Client: What stands out at this site on the plasmid pRiA4b Orf3-like domain-containing protein from Mesorhizobium?

Consultant: A loop histidine, able to donate or accept hydrogen bonds, set among aspartates with aromatic side chains nearby.

Client: Here is the target: MTEPATLIFRASLRARLYRDIEVSSSSTLADLAEAICAAFGFDMDHTYGFYSKLTGKLFDSPQRFELFADIAGGGFRSVKGTRVTTAFQKVGSAMTFLYDYGDEWRFRAEVIGTGQALPEANYPRIVGKIGRAPPQCPDIDDE

And the starting design, an 87-residue minibinder: MSEEEEIYEAKEKAEKLIASIKKTAEREKKSMKEVIEELGGEGALYELIEILFQIYLLLIGKKSKKRLERTRKRLEKFIEKFEKKKK

Co-folded model of the target and the binder:
Amino acid sequence: MTEPATLIFRASLRARLYRDIEVSSSSTLADLAEAICAAFGFDMDHTYGFYSKLTGKLFDSPQRFELFADIAGGGFRSVKGTRVTTAFQKVGSAMTFLYDYGDEWRFRAEVIGTGQALPEANYPRIVGKIGRAPPQCPDIDDE
Amino acid sequence: MSEEEEIYEAKEKAEKLIASIKKTAEREKKSMKEVIEELGGEGALYELIEILFQIYLLLIGKKSKKRLERTRKRLEKFIEKFEKKKK
């Protein structure tokens, strides 16, 4: 019984723009992606993946988990079949969440803590928030 | 109506593109992935998958004028890139 009941993820676009999100340790990477998008006010309506490299050429990542892994043919695992505890094995573990392969939103997702599940609480839940979320589609007039 | 006709036009163009890629792959004895990646590396594959996903959303009723226009533009640019490379 070494797995914590919850993980707390910091999902950041930059140092002063992030959301801290507590999720059940039973959550999949697909659940985490949805939670990150919801926390930033993004619709969950694009393809995405999680990549072990934090900078540079993400497709050179040793670990890659993608929404349509079977179609892409790279032998990489699916976000729907992978628990967050498989991809993020300890506090300090981090990956790049690449959202929308056209606009290429890059979130840094890092485990910053763990916790116990409360019987009455709903997960995922936002437990920290810094900065104003940008518009999802910046090629629209954003005034 | 007119918007629905545009969605089905995008679907037909995507189907013709996929068929053309498949024919090129068979002719050159390559996978479809290899043919697509010759257009612009691994990013071209993921761009195509994103475009197809957007067409799927339009077809199942998750439509908006904005999604349709963005998808049409991305698809046309991808088709143009593929047709130029075949020469």

Consultant: That histidine is the target's H46. All structures and outcomes here are computed, with each mutation's effect inferred from a prediction rather than measured.

Client: Each design mutates the binder's current lead, initially the starting sequence. What do Y46K and R67N do?

Consultant: The modelled interface deteriorates sharply, leaving no reliable binding pose. Binder Y46, on helix 3, lies against target F59, E66, A72 and Y101 and hydrogen-bonds to R64 and E66. Binder R67, in a loop, pairs with target D45. Losing the ring, the charge or both could be responsible.

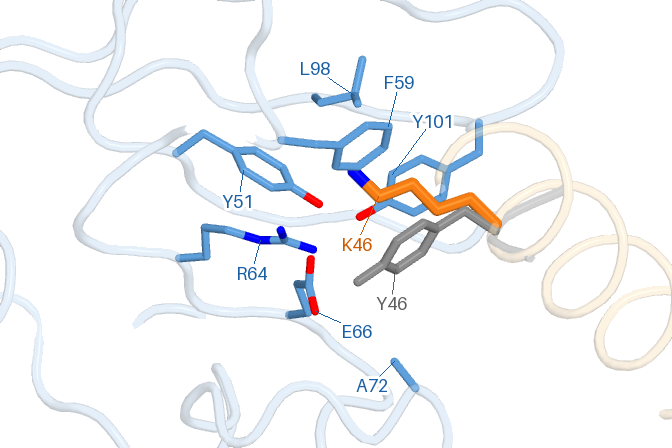
Y46K overlaid on the earlier pose near target F59, R64, E66 and Y101, with the old side chain gray, the new one orange and target residues blue. Each close-up shows one of several predicted models, with close polar atoms joined by dashes; the description keeps to bonds found in a majority of the models.

Client: And E42W with Y46V?

Consultant: A large predicted loss, again without a dependable pose. Binder E42 rests on target F59 and forms a salt bridge with R64, which tryptophan cannot do. Valine lacks tyrosine's reach and hydroxyl. Their effects cannot be separated.

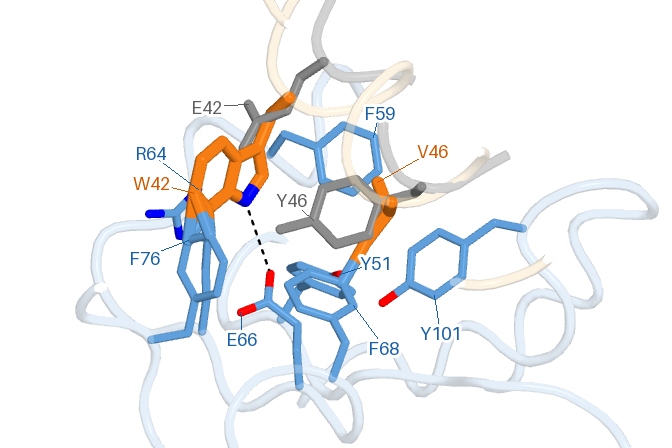
Y46V and E42W near target F59, R64, E66 and Y101.

Client: What about Q54I and R74T?

Consultant: Predicted affinity is much lower, and the binder's placement is uncertain. Its Q54 hydrogen-bonds to target H46 and the D45 backbone, while its R74, on helix 4, bridges target D100 and D103. Isoleucine's side chain cannot hydrogen-bond, and threonine is short and uncharged, so either may contribute.

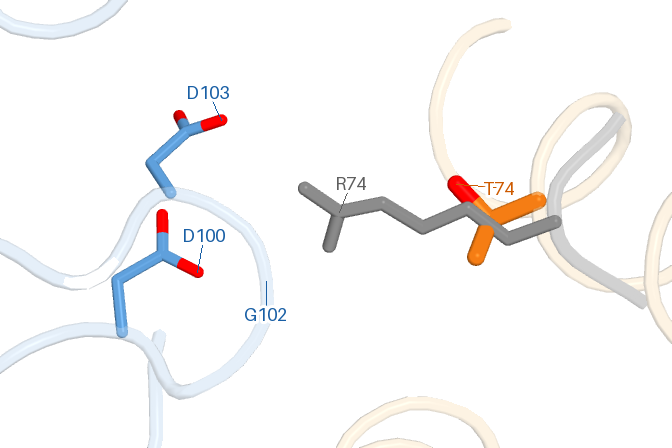
R74T beside target D100, G102 and D103.

Client: E50D on its own?

Consultant: The modelled interface deteriorates greatly, with no trustworthy pose. Binder E50 hydrogen-bonds to target H46 and T47, including the T47 backbone, close to the like-charged D100. Aspartate keeps the charge with a shorter reach, but the contacts leave so large a loss in this sequence unexplained.

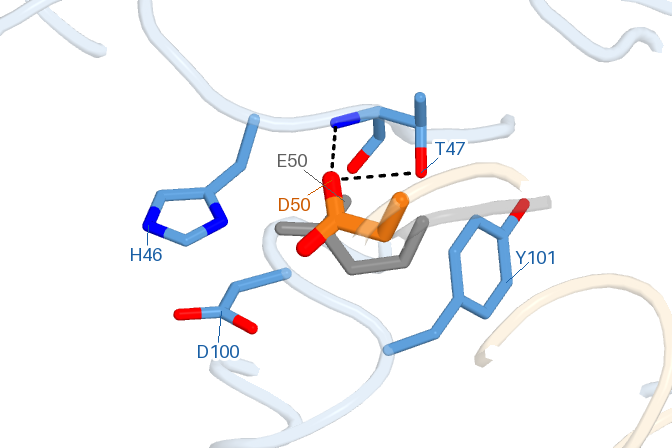
E50D with target H46, T47 and D100.

Client: How do G43R, Y56G and R70K fare?

Consultant: They bring a predicted gain and become the current lead. Binder G43 only grazes target F59, whereas arginine lies along F59 and E104 and forms a salt bridge with E104. Binder K70 keeps the bridge to target D103, and position 56 has no lasting contact either way. The added positive charge plausibly suits this acidic surface, though no mutation is isolated.

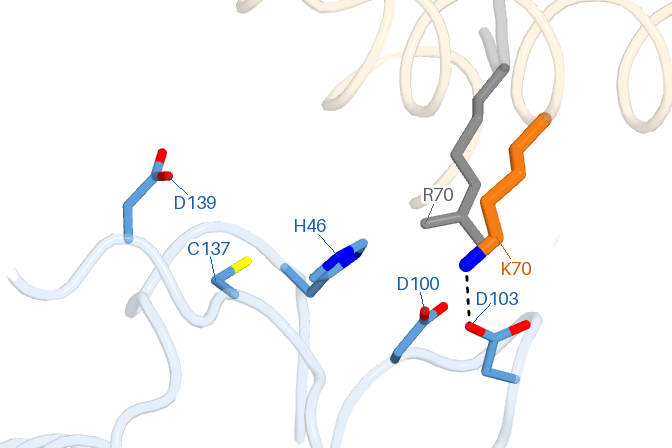
R70K near target H46, D100 and D103.

Client: Next, E42M and E47P?

Consultant: The predicted loss is large, and no pose is convincing. Methionine gives up the binder's salt bridge to target R64. Binder E47 merely brushes target Y101, but proline may disrupt helix 3, which carries much of the interface.

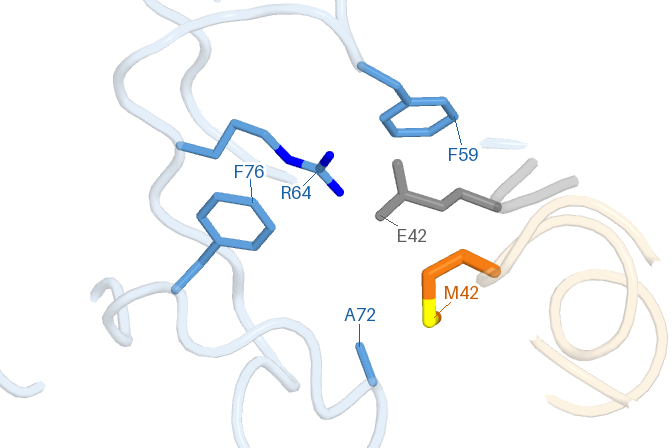
E42M overlaid on the earlier pose near target F59 and R64.

Client: What happens with E47L and E50D?

Consultant: The modelled interface improves, making this the current lead. Binder D50 keeps the hydrogen bonds to target H46 and T47 and now nestles against T47. Binder L47 only skims target Y101 and G102. The binder's Q54 settles against target H46, while its F53 leaves D45. Removing a negative charge near the acidic loop may help. Given E50D's earlier result, its effect seems to depend on the surrounding sequence.

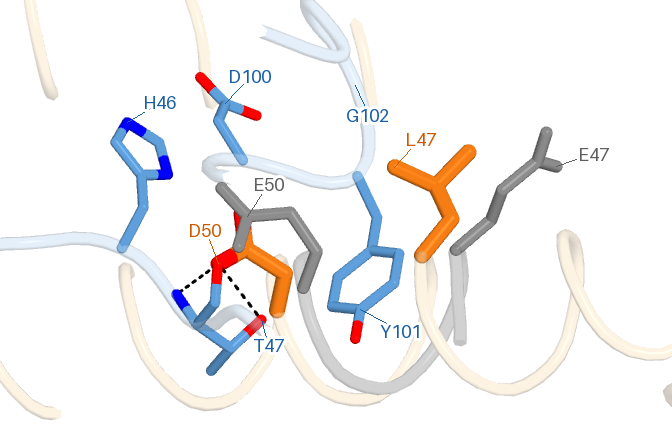
E50D and E47L near target H46, T47, D100 and Y101.

Client: And E42R with K66E?

Consultant: Predicted affinity is far lower. Binder R42 touches target F59 and F76 and hydrogen-bonds to the G73 backbone, but the salt bridge with R64 is gone. Binder Y46 also loses its hydrogen bond to R64. Binder position 66 has no stable contact before or after. Both charge reversals could be unfavorable, one near an arginine and the other facing an acidic target.

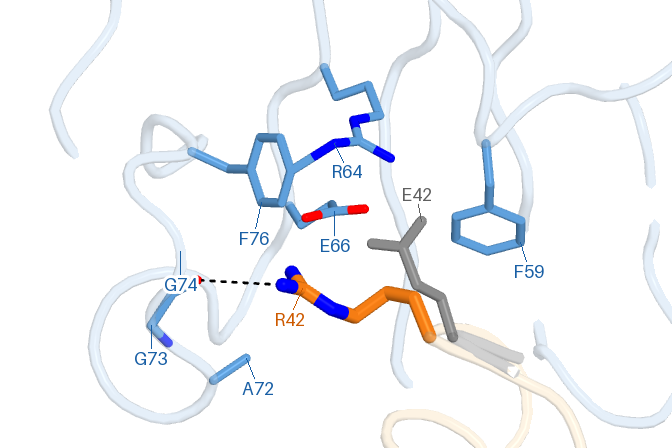
E42R among target F59, R64, G73 and F76.

Client: What does E37V do?

Consultant: It gives a large predicted gain and becomes the current lead. Neither side chain at this helix 2 position makes steady contact with the target. Elsewhere, binder F53 gains target D45 and L67, binder R67 bridges target D43, and binder Q54 loses its bond to the D45 backbone. The effect is presumably indirect, perhaps through reduced negative charge or a shift in the helices.

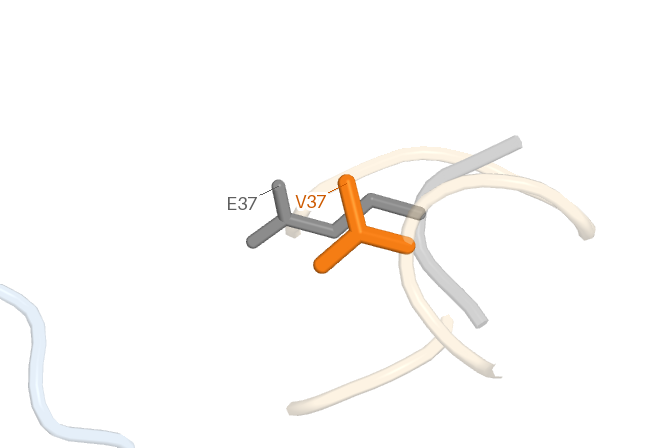
E37V, with no target residue close enough to be drawn.

Client: K33N, I49L and D50E together?

Consultant: The modelled interface deteriorates markedly. Binder I49 fits against target F68, I71 and A72, but leucine retains only I71, suggesting that branching matters. Binder E50 keeps its hydrogen bonds but sits less closely on target T47. Binder N33 bonds to the target backbone at I71 as well as A72, while binder R43 loses backbone bonds to target Y101 and G102. No single mutation can be blamed.

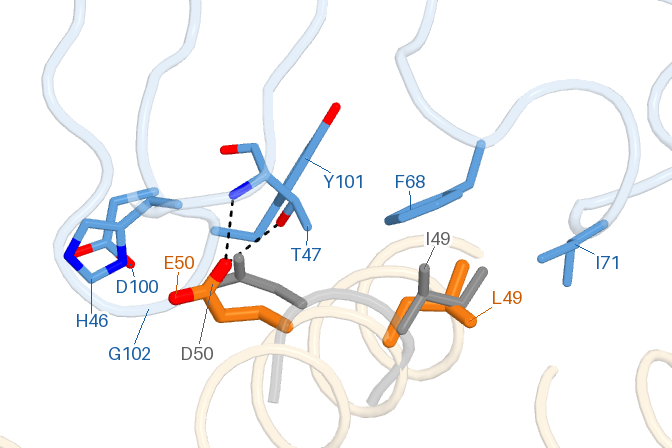
D50E and I49L near target H46, T47, F68 and I71.

Client: And K33Y alone?

Consultant: That is a large predicted loss. Binder K33, on helix 2, hydrogen-bonds to the backbone of target A72, which tyrosine hardly reaches. Farther away, binder F53 loses target L67, and binder R67 loses D43 and Q136. Lysine may help seat the binder, through its charge as well as its bond.

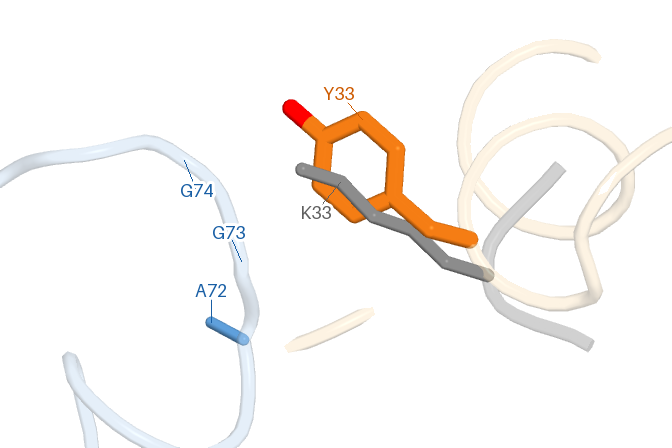
K33Y beside target A72, G73 and G74.

Client: How about Q54Y?

Consultant: Predicted affinity is lower. Binder Q54 touches and hydrogen-bonds to target H46, whereas tyrosine leans on D45 instead. A new salt bridge from binder K66 to target D43 does not make up the difference. The slimmer amide seems a better partner for the histidine.

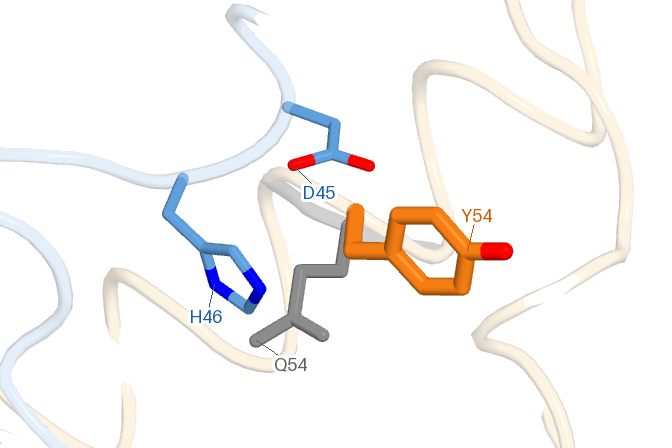
Q54Y next to target D45 and H46.

Client: What of Y46N, R67L and R74I?

Consultant: The modelled interface deteriorates severely. Binder N46 keeps only target Y101 from tyrosine's broad footprint. Binder L67 touches target D45 but forfeits arginine's salt bridges to D43, D45 and D141, and binder I74 forfeits those to D100 and D103. Lost ring contacts and lost charge pairing are both plausible causes.

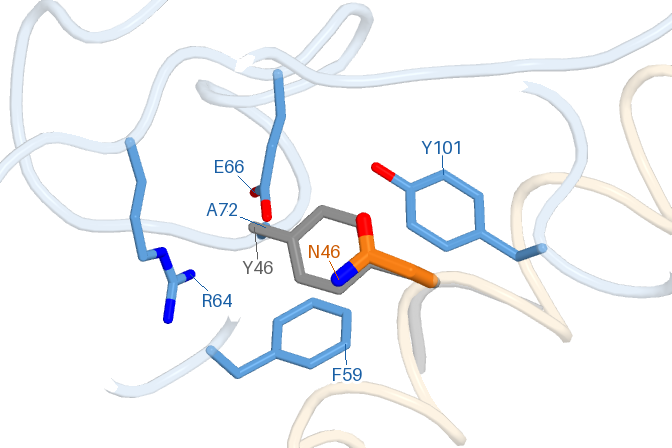
Y46N near target F59, R64, E66, A72 and Y101.

Client: D50Y with R67L?

Consultant: Predicted affinity is much lower, and no credible pose emerges. A bulky ring may crowd target H46 and T47, where binder D50 hydrogen-bonds, while leucine again removes the binder's charge from the target's aspartate cluster. Either could matter.

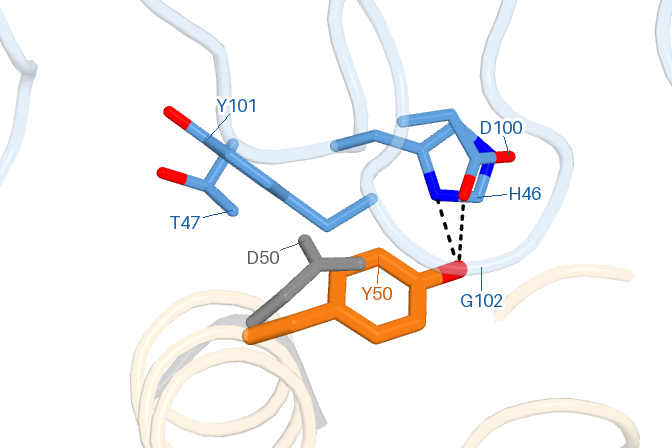
D50Y near target H46, T47 and D100.

Client: And K66H?

Consultant: The predicted loss is large. In the current lead, the binder's loop residue K66 lies against target I140 and bridges D141. Histidine touches C137 and I140 but, being shorter and mostly neutral, makes no salt bridge. Binder R67 also loses target D43, and binder F53 loses D45 and L67. Positive charge appears useful here.

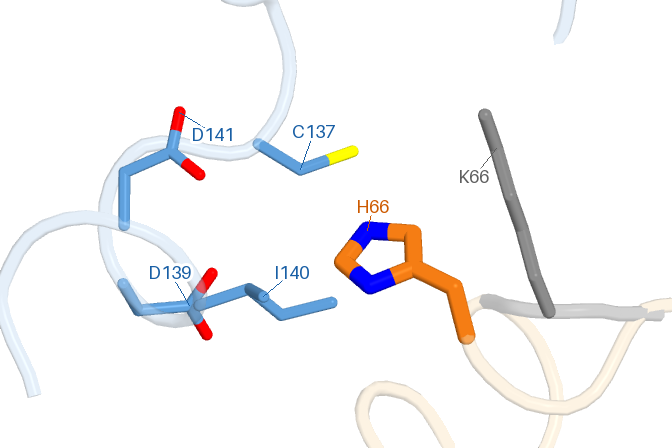
K66H with target C137, I140 and D141.

Client: What about L45F, F53Y and R74W?

Consultant: The modelled interface deteriorates. Binder F45 touches target A72 as leucine does, though binder I49 loses that contact. Binder Y53 keeps most of phenylalanine's contacts but not target L67. Binder W74 stays against target G102 without the bridges to D100 and D103. The lost charge is a reasonable suspect, but it is not isolated.

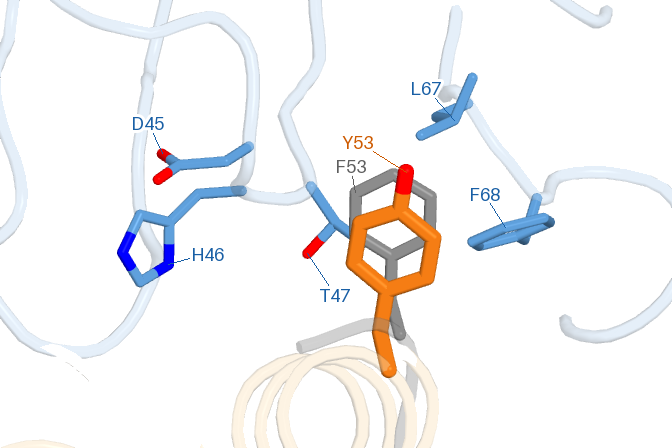
F53Y among target D45, H46, T47, L67 and F68.

Client: Which design is best overall?

Consultant: The one carrying E37V, G43R, E47L, E50D, Y56G and R70K. Its modelled interface is confident, and its predicted affinity is far higher than the start's.

Its sequence: MSEEEEIYEAKEKAEKLIASIKKTAEREKKSMKEVIVELGGERALYLLIDILFQIGLLLIGKKSKKRLEKTRKRLEKFIEKFEKKKK

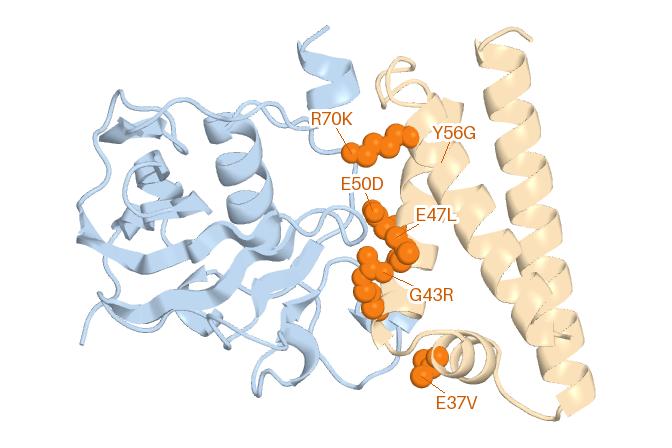
The whole final complex, with the target pale blue, the binder pale orange and side chains that differ from the start as orange spheres.

Client: So what does this target want from a binder?

Consultant: The predictions favor a helix combining nonpolar contact with well-placed hydrogen bonds. Binder Y46 spans target F59 and Y101 and bonds to R64 and E66, with binder E42 also pairing with R64. Binder I49 and F53 cover the patch around target F68. Target H46 takes compact polar partners, binder D50 and Q54, although aspartate at 50 is favored only alongside other mutations.

Around this core, they favor long, positive side chains: binder R43 toward target E104, K66 and R67 toward the D43, D45 and D141 cluster, and K70 and R74 toward D103 and D100. Binder K33 holds the target's A72 backbone, and valine is preferred to glutamate at 37, away from contact.

They disfavor tyrosine at binder positions 33 and 54 and histidine at 66. On weaker evidence from combined mutations, avoid losing the ring at 46, the acid at 42 or the arginines at 67 and 74, and avoid a bulky residue at 50 or proline within helix 3.